Scientist: This site sets a mixed problem. The target offers an exposed strand whose backbone can pair with a binder strand, a tryptophan beside it that needs greasy cover, and acidic side chains that call for positive partners. How does one small protein satisfy all three? The target is a neutral zinc metallopeptidase from Mycobacteriaceae, and the chain shown may be one domain of it.

Target sequence: MGTRKRWATVTAAVVTAIALSACGTTTTAGTAISSPAVMTTPKAPMPTLTAAPTTAAAAETVQELVWRALNDIDPFWETALGRTISAEVVPFDSRLGERPTCDGDAVKVAGYCPATTKSDTIIWDVSELERIRTEGGDLAVALVMAHEYGHAVEDAVGQPSRGVTAENRADCLSGAYMRTNATDYTGDWDAAVNAAKPEGTEDADQRAARIAGIEAGRAMTDPAACLSYSP

Starting binder, 76 residues: MSSSPSPKRFSIRLNSSGGRRRLRFRAYTTKRKSDGDDDDDDDDWDFSDFAEFDFDVDDGQVEPLYQAFMDLFDRA

Modelled complex:
């Protein structure tokens, strides 16, 4: 029984699950439309008046968090720019010995690869984003993803997505997203900015430029202004 | 020595257009380059795509679709 048979089974199951989840056919499922609303019967309903946290709060994996962030970031930029932005999102795990490259450069923490491995590809390390989540909360993870998505934005508008200027713009673009969306993520802002190093390490000049870019973006009432950002 | 099976991975491409969402789920495996390759991409991984699923849904269906797919993928 090979991988193909299991994938054929997964394919059939996915189609069935989509049909059950599709809003257009939800009338066939008794409470299907209300099922998401029934989940508002809180499993952690403010019964933690004394804040007795449960394991239910740790149910979201870092991969689910990365997806949630990018699923929110993508339409943000489509609205802000009036054009479709697209990215392929590819995890790897350095603990498993995986060492992907982009144009011959190793991906550390996360990276954007415009053309040579996969067109418009955000590549991210599960183990590194788990560490970053520990250090700076969900907010730090979302900052890293917003930065990498910033390179997808640069590429879509025909700007270079590599080099110092591109990195500074991506930081600005990440801050612009966070101006109105930071509250969707748990975490302290200063801790998150400190933890959210897309290359894993930085010297003092790189750190100052990164923070300046993020804060410049947070000040932009028009997020597209970041496309002209120069520190 | 026998190598471990390559881990199954899942990539997602998303697009937004006019209130519709296009999601492409792509199942793949990773593998190291074979012997004799140049070291420039040594330890790099190649995608070996063996399944691709495309969906066109409303914004409200995106998260349920993702959760359903990940639940089924984990059980496969």
């Amino acid at each position: 029984m090979g991988t193909r048979k299991r994938w054929a089974t997964v394919t059939a199951a996915v189609v069935t699950a989509i049909a059950l989840s599709a809003c257009g056919t939800t009338t066939t499922a008794g409470t299907a439309i209300s099922s998401p609303a029934v989940m508002t019967t809180p499993k952690a309903p403010m019964p933690t008046l004394t804040a007795a946290p449960t394991t239910a709060a740790a149910a979201e994996t870092v991969q689910e968090l990365v997806w949630r962030a990018l699923n929110d970031i993508d339409p943000f930029w489509e609205t802000a720019l009036g054009r479709t932005i697209s990215a392929e999102v590819v995890p790897f795990d350095s603990r498993l010995g995986e060492r992907p490259t982009c144009d011959g450069d190793a991906v550390k923490v996360a990276g954007y690869c415009p053309a040579t491995t996969k067109s418009d590809t955000i590549i991210w390390d599960v183990s590194e984003l788990e560490r970053i989540r520990t250090e700076g909360g969900d907010l730090a993870v979302a900052l890293v993803m917003a930065h990498e998505y910033g390179h997808a934005v640069e590429d879509a508008v025909g700007q270079p997505s590599r080099g110092v200027t591109a990195e500074n713009r991506a930081d600005c673009l990440s801050g612009a997203y966070m101006r109105t969306n930071a509250t969707d993520y748990t975490g302290d802002w200063d801790a998150a900015v400190n933890a959210a190093k897309p290359e894993g390490t930085e010297d003092a000049d790189q750190r100052a430029a990164r923070i300046a870019g993020i804060e410049a973006g947070r000040a932009m009432t028009d997020p597209a202004a970041c496309l002209s950002y120069s520190p | 020595m026998s190598s471990s099976p390559s881990p199954k991975r899942f990539s997602i491409r998303l697009n937004s257009s006019g209130g519709r969402r296009r999601l492409r789920f792509r199942a793949y495996t990773t593998k190291r380059k074979s012997d004799g390759d140049d070291d420039d991409d040594d330890d790099d991984w190649d995608f070996s795509d063996f399944a691709e699923f495309d969906f066109d849904v409303d914004d409200g269906q995106v998260e349920p679709l993702y959760q359903a797919f990940m639940d089924l993928f984990d059980r496969a």

Colleague: By laying a small sheet and a helix over it. In the starting model, the binder's I12 pairs backbone to backbone with the target's V89, and binder residues I12, L14, L23, V62 and Y66 gather around the target's W67. Binder R9 pairs with target E98, and R13 and R26 with target E88. All of this, outcomes included, is a structure prediction model's reading of the interface, not a laboratory measurement.

Scientist: Take S to T at position 48 first, in the binder's third strand. What happens?

Colleague: Predicted affinity falls, by a plain margin, so the starting sequence stays the working design. S48 has no steady contact with the target, and the model can't place T48 with confidence. The change adds only one methyl group, and the contacts don't explain the loss.

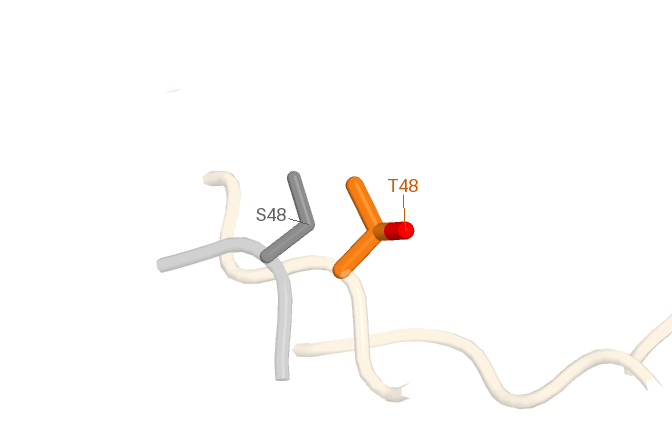
Close-up of S48T, with the old side chain in gray and the new one in orange; no target residue (these are blue where shown) is close enough to be drawn. These views use one predicted model apiece and draw its polar contacts as dashes; the text counts only contacts that most of the models share.

Scientist: Next, P to H at position 7, in the loop leading into the first strand. Does the calculation like it?

Colleague: It is strongly favored, with a large rise in predicted affinity, and H7 enters the working design. P7 only grazes the target's E98. In the mutant the binder settles somewhat differently, and H7 lies against the target's L96. A likely reason is that the broader aromatic ring covers L96 better, though the shift in pose may contribute too.

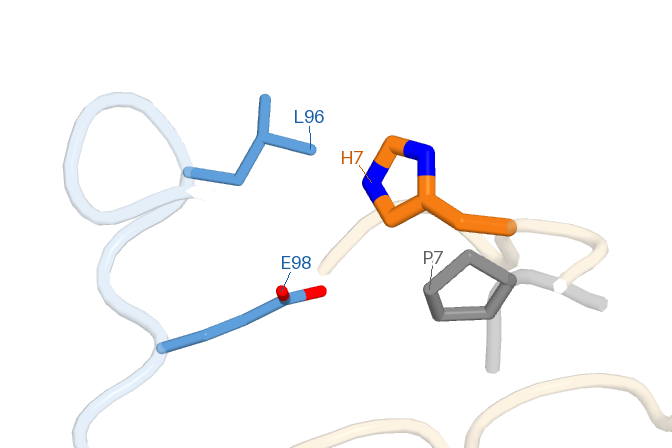
Close-up of P7H, with the target's L96 and E98 drawn.

Scientist: On that H7 background, consider T to I at position 29, in the second strand.

Colleague: Predicted affinity falls sharply, and T29 is retained. T29 has a slight contact with the target's W7, while the model gives no trustworthy placement for I29. A greasy side chain near a tryptophan sounds reasonable on paper, so the contacts leave this result unexplained.

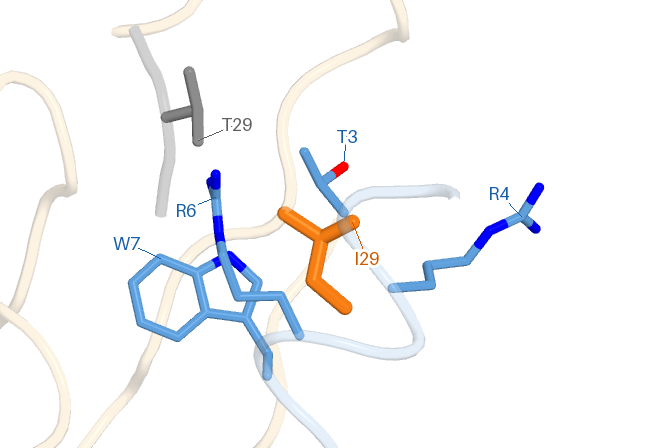
Close-up of T29I, with the variant laid onto the earlier design's pose and the target's T3, R4, R6 and W7 drawn.

Scientist: What about A to R at position 68, on the binder's helix?

Colleague: The mutant is expected to be a much weaker binder, and A68 stays. The small A68 lightly touches the target's A17, and the calculation loses confidence in where the chain sits once R68 is there. Perhaps a long, charged side chain is simply a poor neighbor for a small, nonpolar alanine.

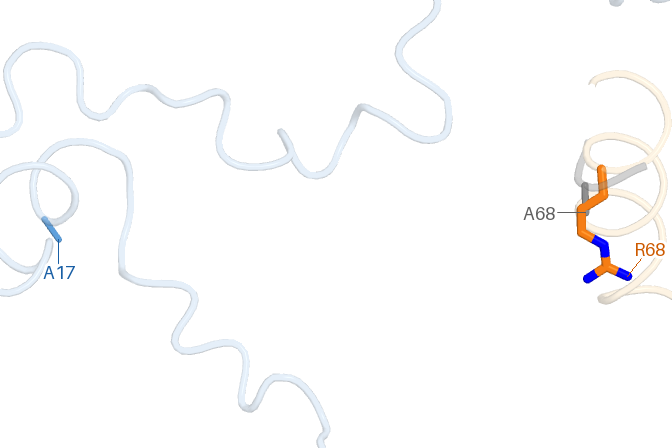
Close-up of A68R, with the target's A17 drawn.

Scientist: Now E to Q at position 63, near the start of the same helix. The shape barely changes, but the negative charge goes.

Colleague: The calculation disfavors it heavily, so the working design keeps E63. Both E63 and Q63 hydrogen-bond to the target's W67. The pose shifts, and binder Q67 even gains a hydrogen bond to the target's E64. The listed contacts therefore don't account for the drop; the lost charge may matter, but that is only an inference.

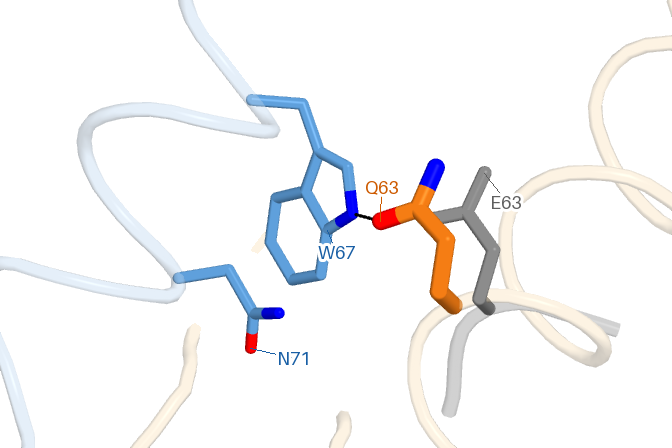
Close-up of E63Q, with the target's W67 and N71 drawn.

Scientist: And E to V at the same position 63?

Colleague: The modelled interaction again gets much weaker, and E63 remains. V63 can't make a hydrogen bond through its side chain, and the model finds no placement it trusts. Losing that bond to W67 could contribute here, but Q63 keeps it and still does badly, so the bond can't be the whole story. What the two mutants share is the missing negative charge.

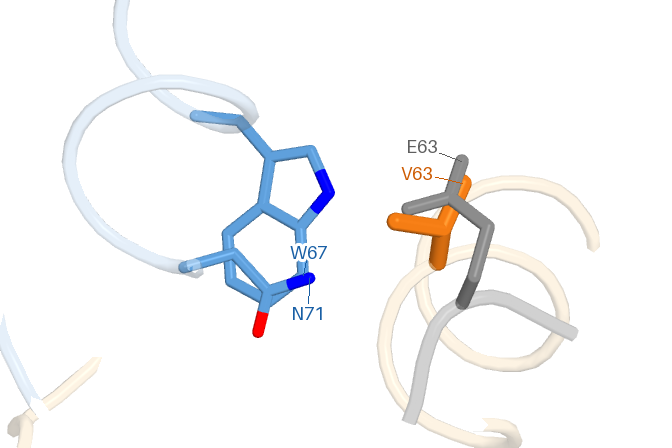
Close-up of E63V, with the variant laid onto the earlier design's pose and the target's W67 and N71 drawn.

Scientist: Farther along the helix, try M to E at position 70.

Colleague: Predicted affinity drops by a large margin, and M70 is kept. M70 makes no steady contact with the target in the working design, and E70 can't be placed reliably. A charge may be unwelcome where a flexible, nonpolar side chain used to sit, but no contact confirms that.

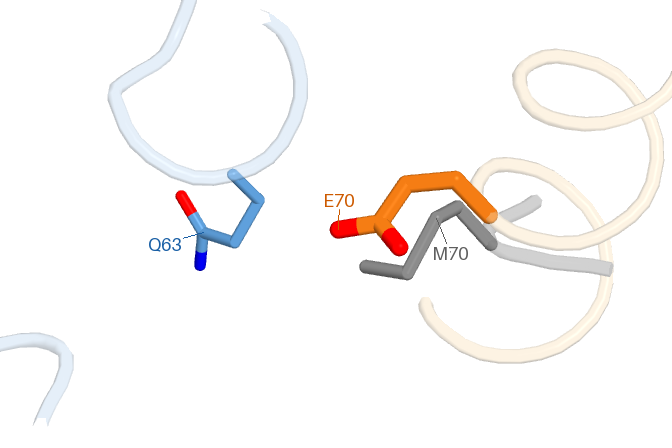
Close-up of M70E, with the target's Q63 drawn.

Scientist: R to M at position 24 trades a charged side chain in the second strand for a neutral one. How does that fare?

Colleague: Much worse: the mutant is expected to be a far weaker binder, and R24 stays. R24 forms a salt bridge with the target's E88, whereas M24 has no steady contact there. The pose moves, and the backbone of binder N15 gains a hydrogen bond to the target's D74. That gain evidently doesn't compensate. The probable cause is that uncharged M can't answer the negative charge of E88.

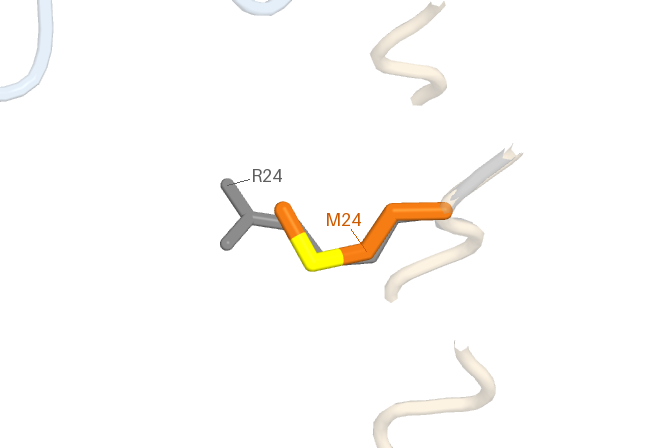
Close-up of R24M, with the old binder laid onto the new pose; no target residue is close enough to be drawn.

Scientist: Here is a triple mutant of the working design: D to L at position 49, V to A at position 62, and A to R at position 68.

Colleague: It is strongly disfavored, and none of the three substitutions is carried forward. D49, in the third strand, has no steady target contact; V62, on the helix, packs against the target's W67; A68 lightly touches A17. None of the replacements is placed with confidence. R68 is already very unfavorable alone, so it may account for much of the loss. What L49 and A62 do by themselves can't be separated out.

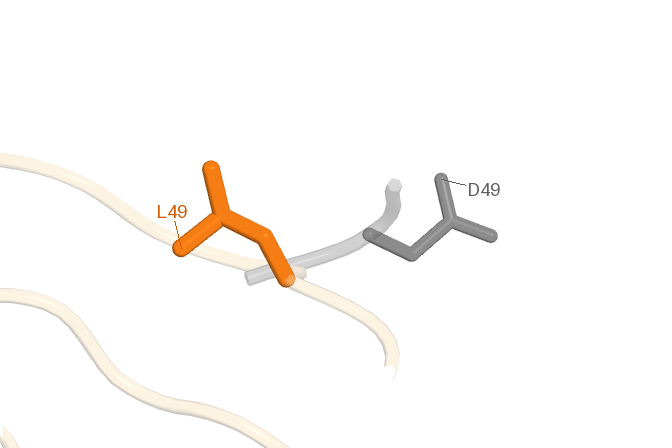
Close-up of D49L from the triple mutant, with the variant laid onto the earlier design's pose; no target residue is close enough to be drawn.

Scientist: Turn to the loop between the first two strands, and to G to Y at position 18.

Colleague: Predicted affinity falls a long way, so G18 is retained. The glycine sits lightly beside the target's E78, and Y18 leaves the model unsure of the arrangement. The likeliest trouble is size: a bulky ring replaces a residue with no side chain in a tight spot.

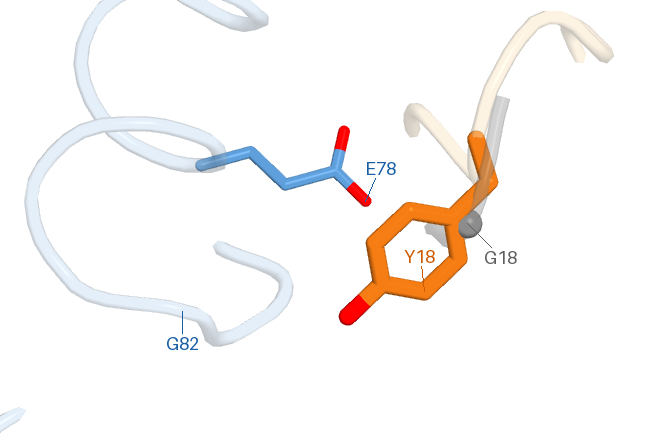
Close-up of G18Y, with the target's E78 and G82 drawn.

Scientist: Position 23, in the second strand, faces the target's tryptophan. What does L to W do there?

Colleague: The modelled interaction becomes much weaker, and L23 stays in the working design. L23 packs on the target's W67, but W23 has no dependable placement. Both side chains are nonpolar, so greasiness is unlikely to be the issue; W may be too large for the space.

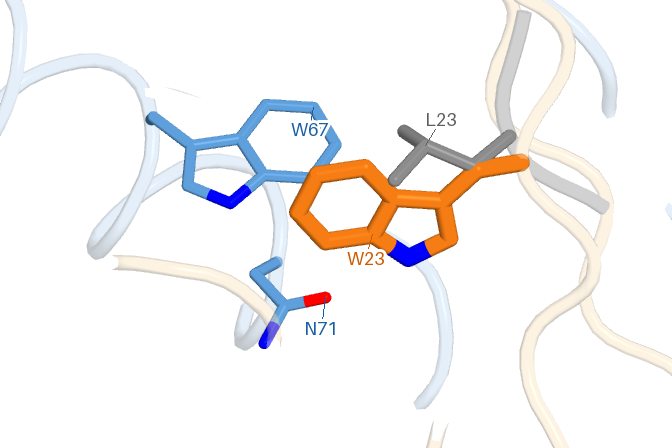
Close-up of L23W, with the target's W67 and N71 drawn.

Scientist: In the same strand, A to N at position 27 swaps a small nonpolar residue for a polar one.

Colleague: The calculation disfavors this substitution by a wide margin, leaving A27 in place. A27 rests against the target's W7, and that arrangement isn't confidently recovered with N27. A polar amide is probably a worse match than a methyl group for the tryptophan's nonpolar surface.

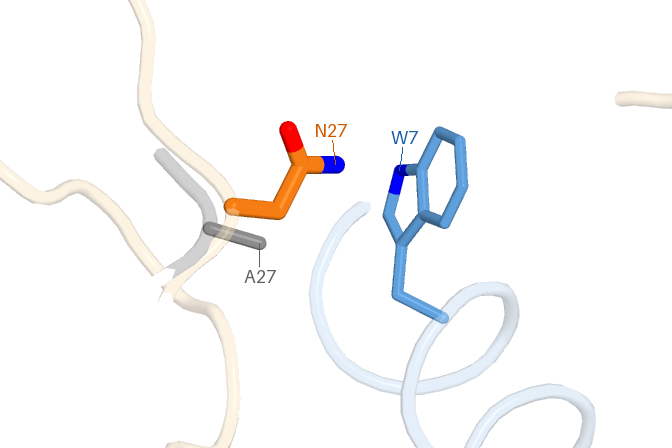
Close-up of A27N, with the target's W7 drawn.

Scientist: Another triple mutant: S to I at position 6, L to F at position 23, and L to Y at position 72.

Colleague: Predicted affinity rises plainly, and all three substitutions join H7 in the working design. Position 6, in the leading loop, has no steady target contact before or after. F23 still packs on the target's W67. On the helix, L72 packs on A13 and V14, but Y72 gives up steady contact. The whole pose is different, so the gain can't be assigned to any one change. An aromatic F against W67 is plausible chemistry, not proof of its share.

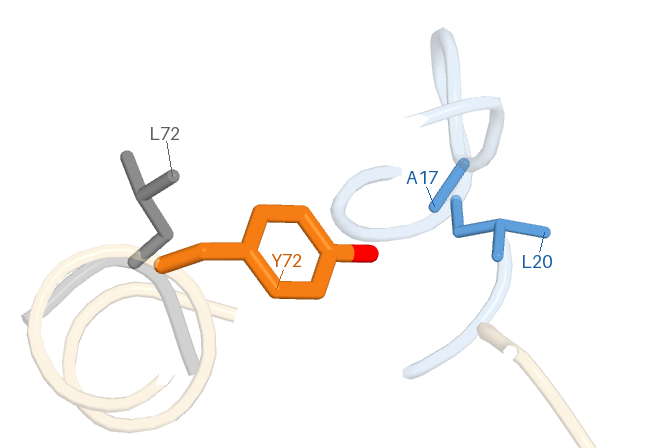
Close-up of L72Y from the triple mutant, with the old binder laid onto the new pose and the target's A17 and L20 drawn.

Scientist: With those in place, what does Y to W at position 66, on the helix, do?

Colleague: The mutant is expected to be a stronger binder, by a clear step, and W66 is carried forward. Y66 packs on the target's W67; W66 packs on both W67 and E64, in a slightly shifted pose. The larger aromatic surface probably covers more of the target.

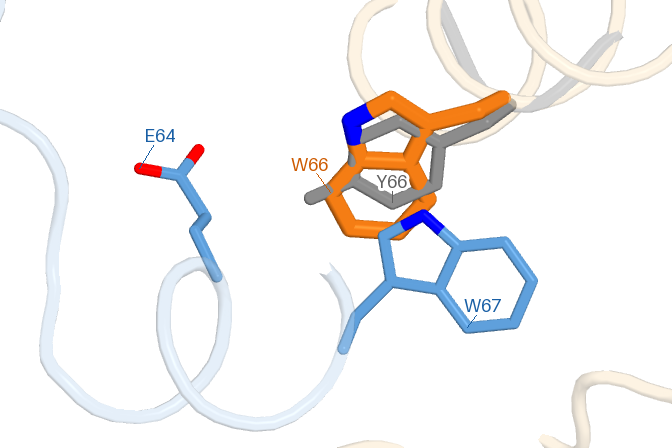
Close-up of Y66W, with the old binder laid onto the new pose and the target's E64 and W67 drawn.

Scientist: One residue back on the helix, consider L to Y at position 65.

Colleague: Predicted affinity is essentially unchanged, so L65 remains. L65 makes slight contact with the target's M46, while Y65 packs on the target's L49. The pose shifts, and the backbone of binder S16 loses its hydrogen bond to the target's D74. The gain and the loss may roughly cancel.

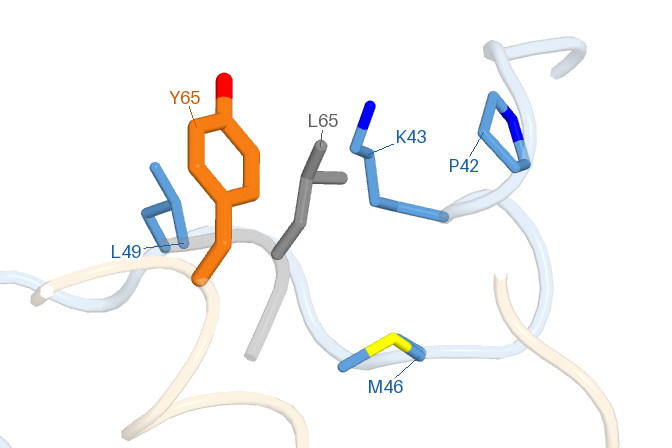
Close-up of L65Y, with the target's P42, K43, M46 and L49 drawn.

Scientist: Then a combination: T to I at position 29, D to R at position 59, and L to V at position 65.

Colleague: The calculation neither favors nor disfavors it noticeably, and the working design is unchanged. Position 29 lacks steady target contact either way. R59, on the helix, grazes the target's P75 and T79, where D59 has no steady contact; V65 loses the slight touch on M46. As the pose shifts, the backbone of binder G19 gains a hydrogen bond to the target's E78, while N15 loses its packing on S86 and the backbone of S16 its bond to D74. These changes may offset one another. I29 did very badly alone in an earlier working design, so its effect may depend on its surroundings.

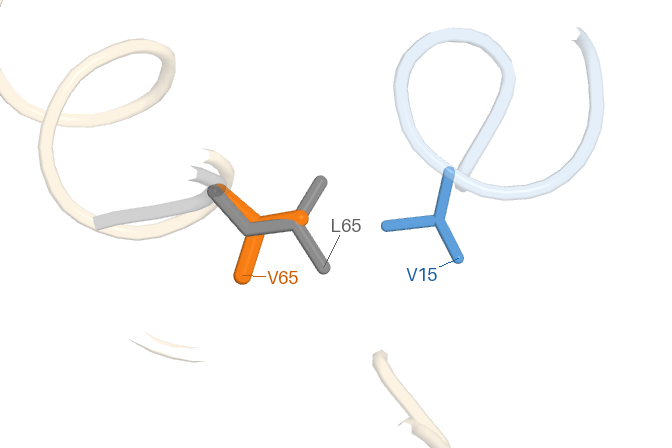
Close-up of L65V from the triple mutant, with the old binder laid onto the new pose and the target's V15 drawn.

Scientist: What about Q to R at position 67, again on the helix?

Colleague: Predicted affinity is far lower, and Q67 is retained. Q67 brushes the target's L49, but R67 can't be located with confidence. A likely factor is the added positive charge, which nonpolar L49 can't pair with.

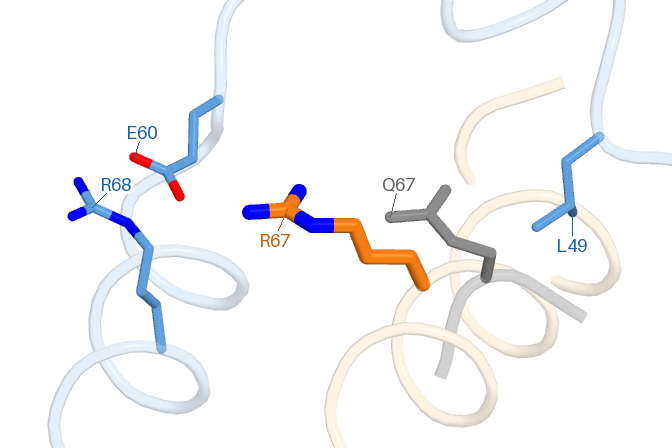
Close-up of Q67R, with the variant laid onto the earlier design's pose and the target's L49, E60 and R68 drawn.

Scientist: And F to Q at position 53, in the third strand?

Colleague: The mutant is expected to be a much weaker binder, so F53 stays. F53 has no steady target contact in the working design, and Q53 yields no reliable pose. The contacts don't explain the drop. F53 might instead help hold the binder's own fold together, but that is a guess.

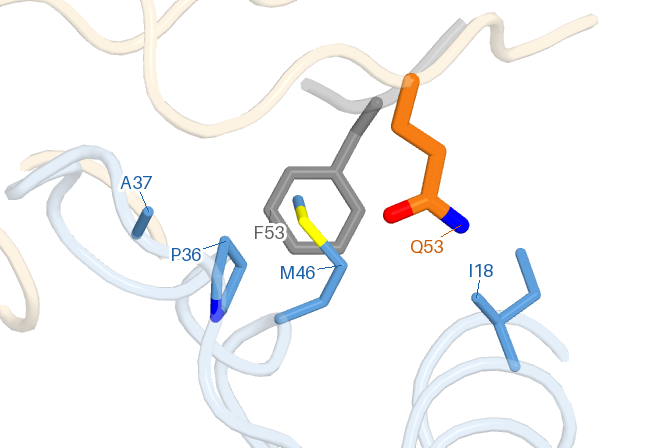
Close-up of F53Q, with the target's I18, P36, A37 and M46 drawn.

Scientist: So which sequence finishes as the best?

Colleague: The one carrying S6I, P7H, L23F, Y66W and L72Y, with predicted affinity far above the starting design's and a confidently modelled interface.

Final binder: MSSSPIHKRFSIRLNSSGGRRRFRFRAYTTKRKSDGDDDDDDDDWDFSDFAEFDFDVDDGQVEPLWQAFMDYFDRA

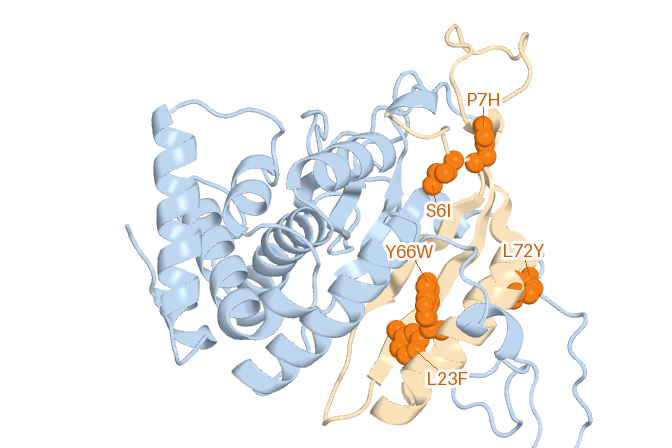
The whole final complex, with the target in pale blue, the binder in pale orange, and the side chains that differ from the start as orange spheres.

Scientist: What, then, does this target want from a binder?

Colleague: First, a strand that pairs with its exposed edge. In the final model, the backbones of binder I12 and L14 bond to those of the target's V89 and A87. Second, nonpolar cover for the target's W67, supplied by I12, F23, F25, V62 and W66. The predictions favor W over Y at position 66. At position 23 they disfavor W replacing L, while F arrives within a winning trio, so its own value stays uncertain.

Scientist: And the charged and polar positions?

Colleague: Positive side chains should meet the acids: R9 at the target's E98, and R13 and R24 at E88. Neutral M at position 24 is strongly disfavored. R21 hydrogen-bonds to N71, and the compact turn from N15 to G18 reaches D74, T84, S86 and E78. Keep G at position 18 rather than bulky Y. Near the target's L96, H7 is favored over P, and W45 packs there too.

Scientist: What should a designer avoid?

Colleague: On the helix, the predictions favor keeping E63, since both Q and V lose badly, and they disfavor new charges at 67, 68 and 70. Position 65 looks tolerant: Y changes little, and V changes little in company. In the strands, keep A27 rather than polar N, and F53 rather than Q, even though F53 has no steady target contact. Treat T29 cautiously, because I fails alone but passes within a combination. Most of all, a good local contact isn't enough: Q63 keeps its hydrogen bond to W67 and is still expected to bind much more weakly.